Engineer: The target is maize actin-depolymerizing factor 3: MANARSGVAVNDECMLKFGELQSKRLHRFITFKMDDKFKEIVVDQVGDRATSYDDFTNSLPENDCRYAIYDFDFVTAEDVQKSRIFYILWSPSSAKVKSKMLYASSNQKFKSGLNGIQVELQATDASEISLDEIKDRAR

The starting binder is a nanobody, numbered sequentially along its chain: QVQLVESGGGLVQAGGSLRLSCAASGFKRFPLDVYWYRQAPGKEREWVAAIIELVDSIEYADSVKGRFTISRDNAKNTVYLQMNSLKPEDTAVYYCYVGIEREYWGQGTQVTVSA

This is the structural model for those sequences.
Amino acid sequence: MANARSGVAVNDECMLKFGELQSKRLHRFITFKMDDKFKEIVVDQVGDRATSYDDFTNSLPENDCRYAIYDFDFVTAEDVQKSRIFYILWSPSSAKVKSKMLYASSNQKFKSGLNGIQVELQATDASEISLDEIKDRAR
Amino acid sequence: QVQLVESGGGLVQAGGSLRLSCAASGFKRFPLDVYWYRQAPGKEREWVAAIIELVDSIEYADSVKGRFTISRDNAKNTVYLQMNSLKPEDTAVYYCYVGIEREYWGQGTQVTVSA
């Protein structure tokens, strides 16, 4: 029996949108999904800088996986503005087992292409990525 | 406490110019990343331009490139949006926005461009 071939590819738009977020700060968040055939990771949604945190978390499906980038701006105790770019593997309990396995196995390859990630999280429900959790991890 | 105040809107004929101001107060004393948005009646709010101090960048939406120019006066903590070659499609309420930990919006200033 031949081994299964090739992992999931990454669409070039993923890196282009990430670059717009990281280098130009044009986006608040980006979500990514695998296509229906699990052959390629593509851009799912792009949230502009005015997108609320609730709108971001509401963009994550209850029963499917996503990769997400969220650029969080905050002020330190020394009154210095900073940002932290979060990478989130969204893997809810109600997602299909095949989807959870494929997102998990592709995670390191996909993440390695996103230069500048500062905080990495995995989440199975919204309570694991509450705004308080984000604030705690950014500091 | 924290306040963003837009001004400079008005009625202008197509082809004319206006200069909008966004004055920020109550923020900590550091340069702010400021985004301009606009919203026409019945439409969703859309991004127009940004001056982004954190990465030393100025960006424009394609629909306004070459016509709008964003600038800053750090002494006044004020960001300007110079709008030239105005079109009826530019008619909207213009807002400035700062997103640090939470969302801060100004009240908006009306721009109306007559044919």
């Amino acid at each position: 029996m031949a081994n299964a071939r090739s992992g999931v590819a990454v669409n070039d738009e993923c890196m282009l949108k990430f670059g717009e977020l990281q280098s130009k700060r044009l986006h608040r968040f980006i979500t990514f999904k695998m296509d229906d055939k699990f052959k390629e990771i593509v851009v799912d949604q792009v949230g502009d800088r005015a997108t609320s945190y609730d709108d971001f978390t509401n963009s994550l499906p209850e029963n499917d996986c996503r990769y997400a980038i969220y650029d969080f701006d905050f002020v330190t105790a020394e009154d210095v503005q900073k940002s932290r770019i979060f990478y989130i593997l969204w893997s809810p309990s109600s997602a299909k087992v095949k989807s959870k396995m494929l997102y998990a196995s592709s995670n390191q390859k996909f993440k390695s292409g996103l230069n500048g990630i500062q905080v990495e999280l995995q989440a199975t429900d919204a309570s694991e990525i509450s705004l308080d959790e984000i604030k705690d991890r950014a500091r | 406490q924290v306040q963003l105040v837009e001004s400079g809107g008005g009625l202008v004929q197509a082809g004319g110019s206006l200069r909008l101001s966004c004055a920020a107060s109550g923020f900590k004393r550091f340069p702010l990343d400021v985004y301009w948005y606009r919203q026409a009646p019945g439409k969703e709010r859309e991004w127009v331009a940004a001056i982004i101090e954190l990465v030393d960048s100025i960006e424009y939406a394609d629909s306004v490139k070459g016509r709008f120019t964003i600038s800053r006066d750090n002494a006044k903590n004020t960001v300007y949006l110079q709008m030239n070659s105005l079109k009826p499609e530019d008619t909207a309420v213009y807002y400035c926005y700062v997103g640090i930990e939470r969302e801060y919006w100004g009240q908006g200033t009306q721009v109306t461009v007559s044919a």

Where do they meet?

Analyst: The site spans the target's basic K24, R25 and R28, its loop from D48 to S52, and strand residues including D73, F74, V75 and Q81. All structures and binding outcomes here are computed, not measured.

Engineer: Does the binder edit L54W, in CDR2, raise binding?

Analyst: It doesn't; predicted binding falls sharply. Tryptophan rests against target R25 just as leucine does, while binder F30 loses target V75. The larger ring may be hard to accommodate.

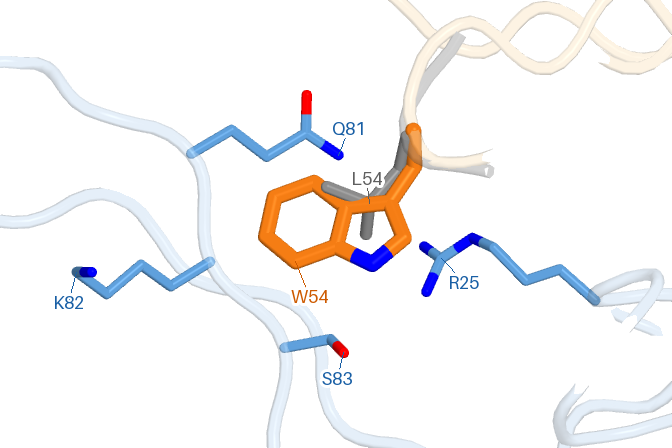
L54W beside target R25, Q81 and K82, with the old side chain gray, the new one orange and target residues blue. Dashes in these pictures mark polar contacts in a single prediction; the discussion ignores those that don't recur across predictions.

Engineer: Is Y97R, in CDR3, likely to make the binder stickier?

Analyst: No, likely far less sticky. Tyrosine lies against target R49 and A50 and hydrogen-bonds to the R49 backbone. With arginine there is no reliable pose, so repulsion from R49 is only a guess.

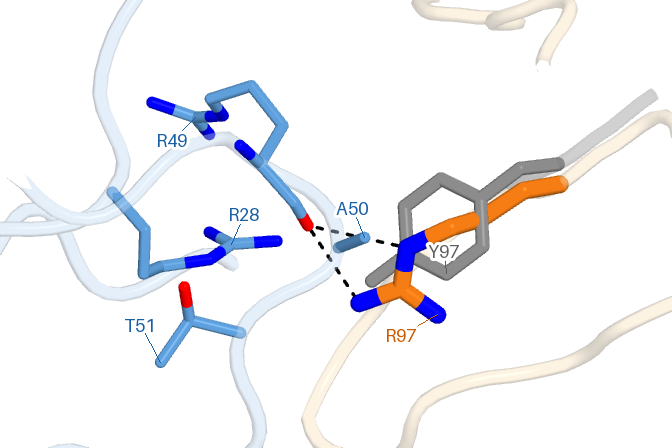
Y97R with target R28, R49 and A50.

Engineer: Rank Y35T, in CDR1, against the baseline.

Analyst: They look equivalent in predicted binding, so tyrosine stays. Threonine gives up hydrogen bonds to target R49 and the R25 backbone. Binder R29 and F30 gain bonds to target D79 and Q81, which may compensate.

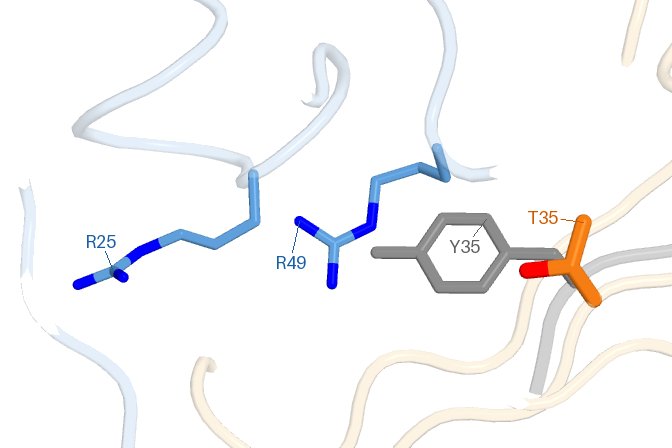
Y35T with target R25 and R49.

Engineer: Would Y35K be a gain or a loss?

Analyst: A large predicted loss. Tyrosine's hydrogen bonds go, and binder R29 and F30 gain the same contacts as with threonine. But lysine also puts a positive charge beside target R49, which probably repels it.

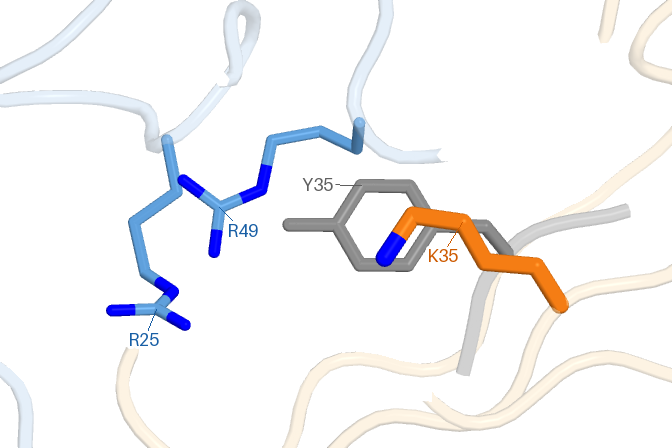
Y35K with target R25 and R49.

Engineer: Would Y35G disrupt binding?

Analyst: Yes, severely in the prediction. No trustworthy pose emerges to explain it. Since threonine is tolerated without tyrosine's contacts, glycine's flexibility may be the trouble.

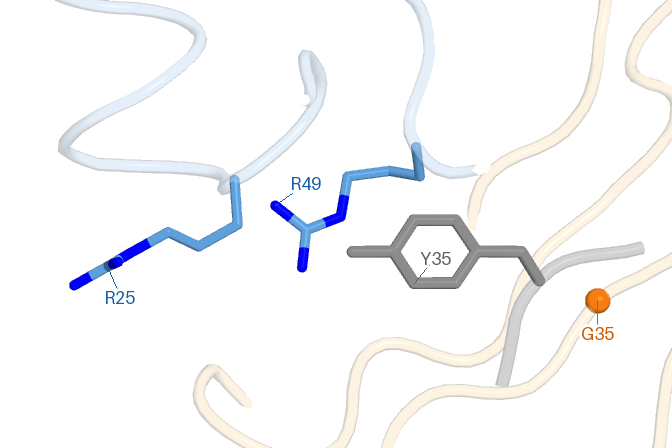
Y35G with target R25 and R49.

Engineer: Say whether G99Y, in CDR3, raises binding.

Analyst: It doesn't; it lowers predicted binding. Glycine's backbone bond to target R28 gives way to a ring against R28 and D73 and a hydrogen bond to target Y70. Binder K28, F30 and E103 all lose packing, suggesting that the bulk unsettles other contacts.

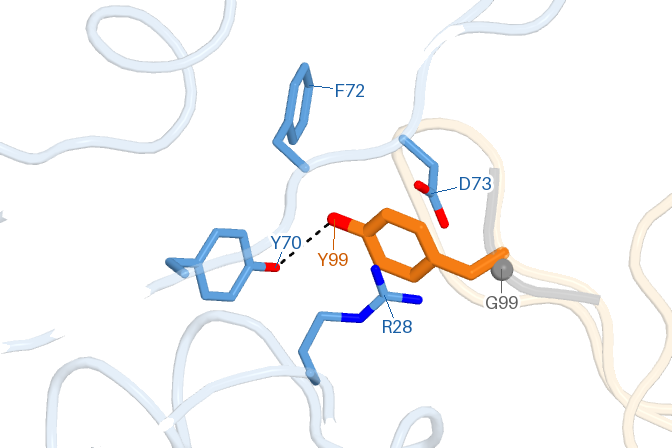
G99Y with target R28, Y70 and D73.

Engineer: Is G99S likely to make the binder stickier?

Analyst: Yes, likely stickier, and it joins the baseline. Serine hydrogen-bonds to target R28 in place of glycine's backbone. Binder R29 gains bonds to target D79 and Q81, and binder F30 to Q81, though some CDR1 packing goes. A small polar group seems to fit where a ring is too much.

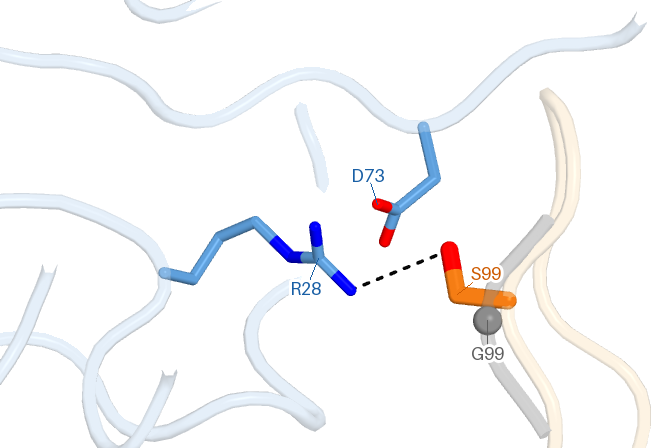
G99S with target R28 and D73.

Engineer: Which binds more strongly, E101L in CDR3 or the new baseline?

Analyst: The baseline, by a wide predicted margin. Binder E101 pairs backbones with target D73, touches F74, bonds to the V75 backbone and, in this baseline, forms a salt bridge with target R139. Leucine holds no stable contact and the binder shifts, plausibly for want of the carboxylate.

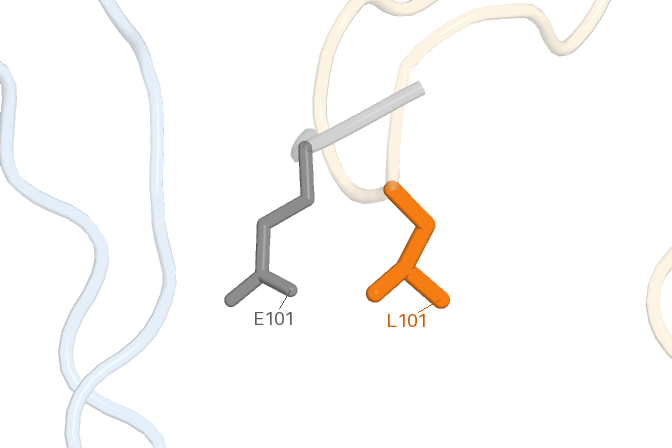
E101L, with the old binder laid onto the new pose and no target residue near enough to draw.

Engineer: Would V55I, in CDR2, be a gain or a loss?

Analyst: A large computed loss. Both side chains touch target K24 and R25, though binder R29 loses its bonds to target D79 and Q81. The local contacts don't explain so large an effect.

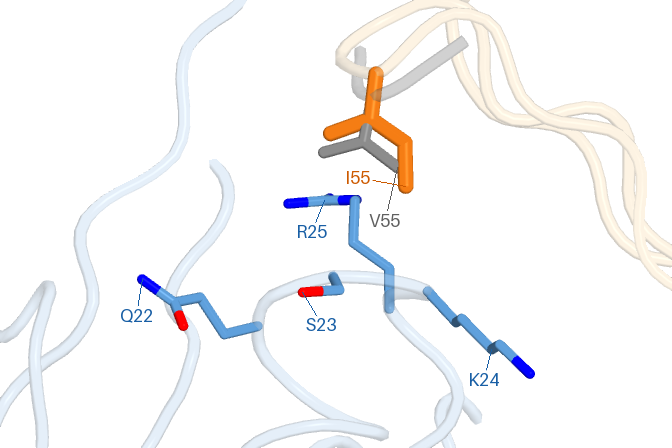
V55I with target S23, K24 and R25.

Engineer: Would I100P, in CDR3, disrupt binding?

Analyst: Yes, predicted binding is badly disrupted. Isoleucine sits against target F74 and Q81; proline meets V75 instead, the pose moves, and binder R29 and F30 lose hydrogen bonds. Proline's constrained backbone may reshape the loop.

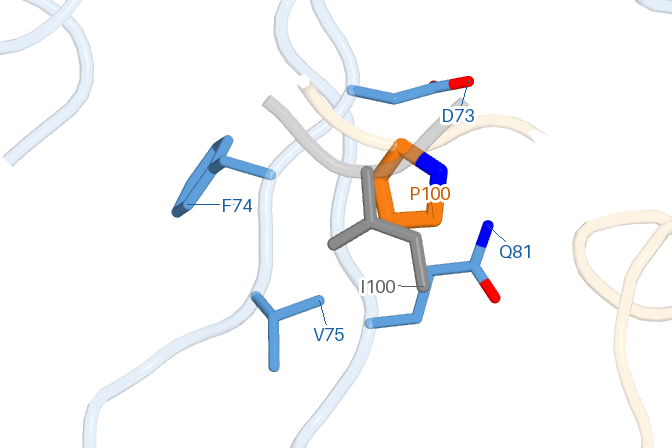
I100P with target F74, V75 and Q81.

Engineer: Does E101Y raise binding?

Analyst: No, modelled binding drops steeply. The ring lies against target F72, F74 and K135, but glutamate's hydrogen bonds and salt bridge vanish. Together with the leucine trial, this suggests that hydrophobic bulk cannot replace those polar links.

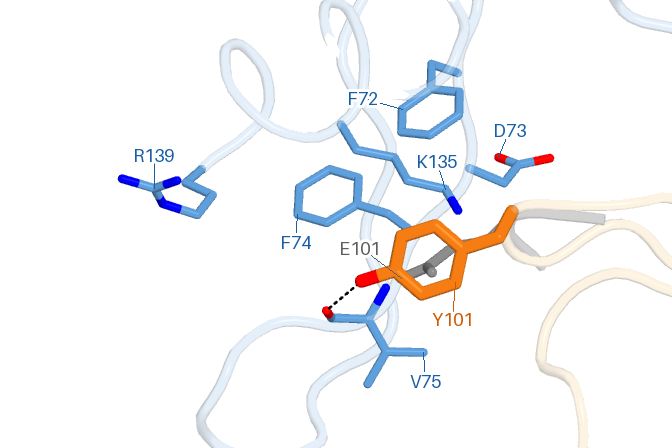
E101Y with target F72, F74, K135 and R139.

Engineer: Is Y35H likely to make the binder stickier?

Analyst: No, likely less sticky. Histidine still touches target R49 but bonds to neither it nor the R25 backbone. Threonine loses those bonds too, but with gains elsewhere; here none appear, and binder R29 loses its bond to target Q81.

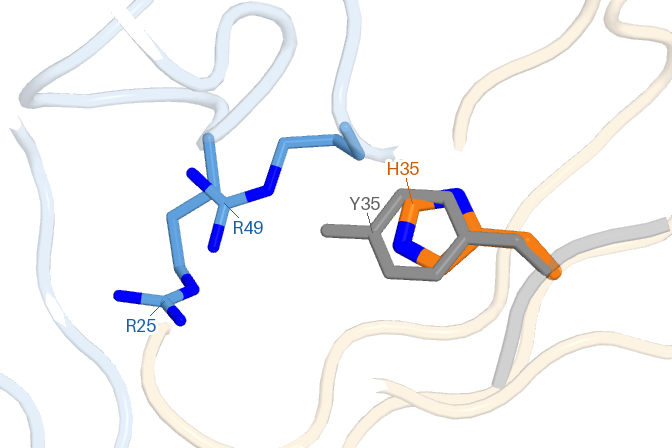
Y35H with target R25 and R49.

Engineer: Rank D33Q, in CDR1, against the baseline.

Analyst: The variant is predicted to bind more strongly, so the edit is kept alongside G99S. Aspartate forms a salt bridge with target R25 in the starting design, but in the baseline it sits near the like charge of target D73. Neutral glutamine hydrogen-bonds to target D73 and R49, probably turning repulsion into attraction. Binder S99 also gains a bond to D73.

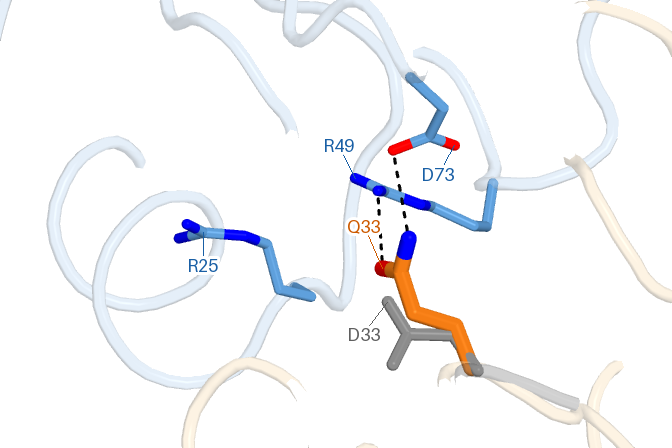
D33Q with target R25, R49 and D73.

Engineer: Would I52Y, in CDR2, be a gain or a loss?

Analyst: A predicted gain, and it is carried forward too. Isoleucine touches only target R25. Tyrosine keeps that contact and also reaches target D73, packing and hydrogen-bonding there, while binder I100 gains target F74 and V75. These apparently outweigh the bonds lost from binder Q33 to target R49 and from binder S99 to target D73.

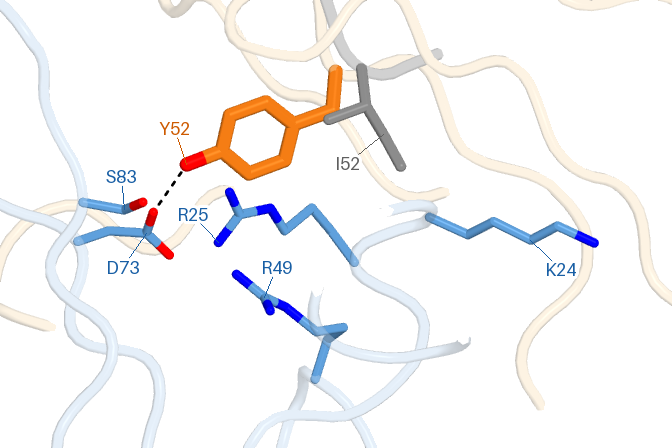
I52Y with target R25, R49 and D73.

Engineer: Would L54A disrupt binding?

Analyst: Yes, it is expected to weaken greatly. Leucine now leans on target K82, whereas alanine makes no lasting contact, and binder Y52 loses its hold on target D73. With tryptophan also faring poorly, the position seems to prefer intermediate bulk.

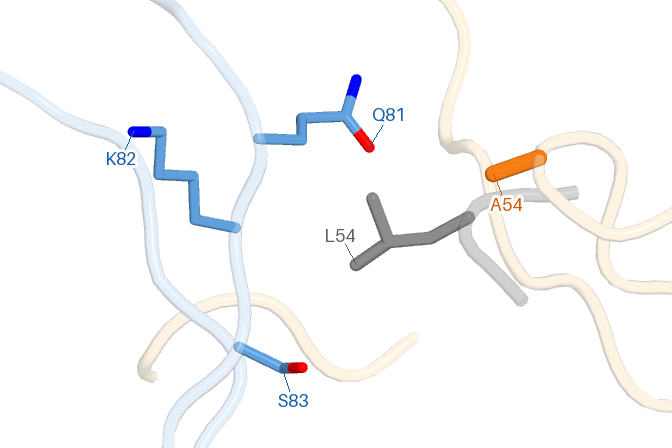
L54A with target Q81, K82 and S83.

Engineer: Say whether R29H, in CDR1, raises binding.

Analyst: It doesn't; predicted binding is flat, and arginine stays. Histidine remains against target D79 without arginine's bond to its backbone, so that bond looks dispensable in this baseline.

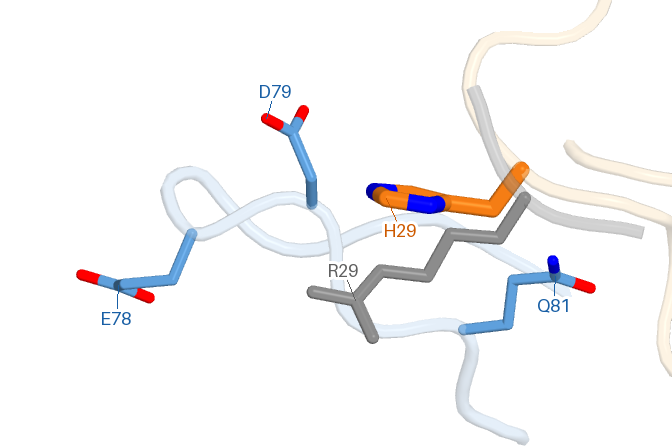
R29H with target E78, D79 and Q81.

Engineer: Is Y52K likely to make the binder stickier?

Analyst: No, likely much less sticky. Lysine touches target K24 and R25 and bonds to the K24 backbone, but leaves D73. Binder Y35 also loses its bond to target R25. A positive charge probably sits poorly among these basic residues.

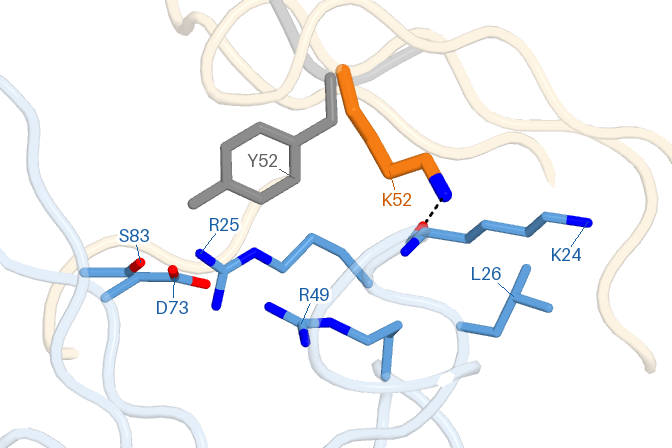
Y52K with target K24, R25 and D73.

Engineer: Which binds more strongly, Y52E or the baseline?

Analyst: The baseline, by far, in the prediction. Glutamate forms a salt bridge with target R25, yet contact with target D73 and binder Y35's bond to R25 are again lost. Both charges fare badly, suggesting that tyrosine's span from R25 to D73 matters more than charge pairing.

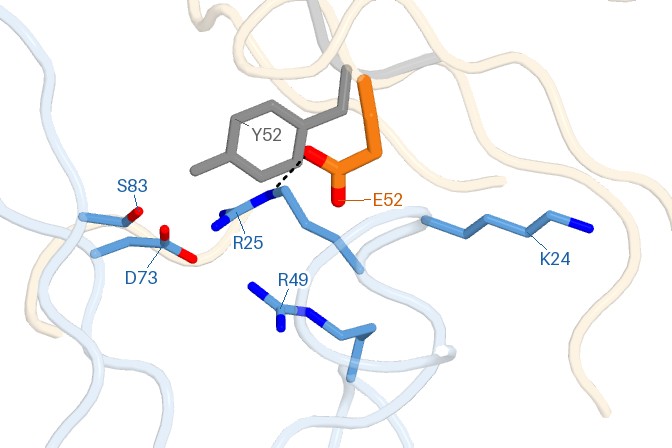
Y52E with target K24, R25 and D73.

Engineer: Which design is best overall?

Analyst: G99S+D33Q+I52Y, predicted to bind far better than the start: QVQLVESGGGLVQAGGSLRLSCAASGFKRFPLQVYWYRQAPGKEREWVAAIYELVDSIEYADSVKGRFTISRDNAKNTVYLQMNSLKPEDTAVYYCYVSIEREYWGQGTQVTVSA

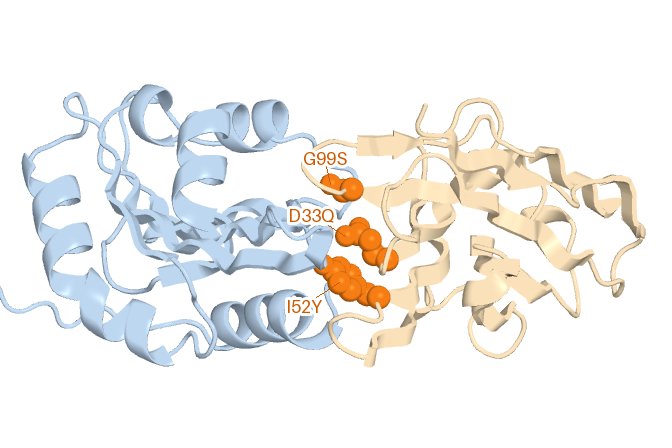
The final complex, with the target pale blue, the binder pale orange and the side chains of G99S+D33Q+I52Y as orange spheres.

Engineer: What does this target want from a binder?

Analyst: The predictions favor uncharged hydrogen-bonding partners for its mixed charges: binder Q33 for target D73, binder Y52 spanning target R25 and D73, and a small serine at binder 99 for target R28. Along the target's D73 to V75 strand, they favor binder I100 for packing and E101 for polar links. Binder Y35 and Y97 hold target R49, although threonine is tolerated at 35 in the starting design, and CDR2 does best with L54 and V55. Binder 29 accepts arginine or histidine.

They disfavor lysine, glycine or histidine at binder 35, either charge at 52, arginine at 97, tyrosine at 99, proline at 100, leucine or tyrosine at 101, and the size changes tried at 54 and 55. A new contact, even a salt bridge, has to be weighed against the contacts it displaces.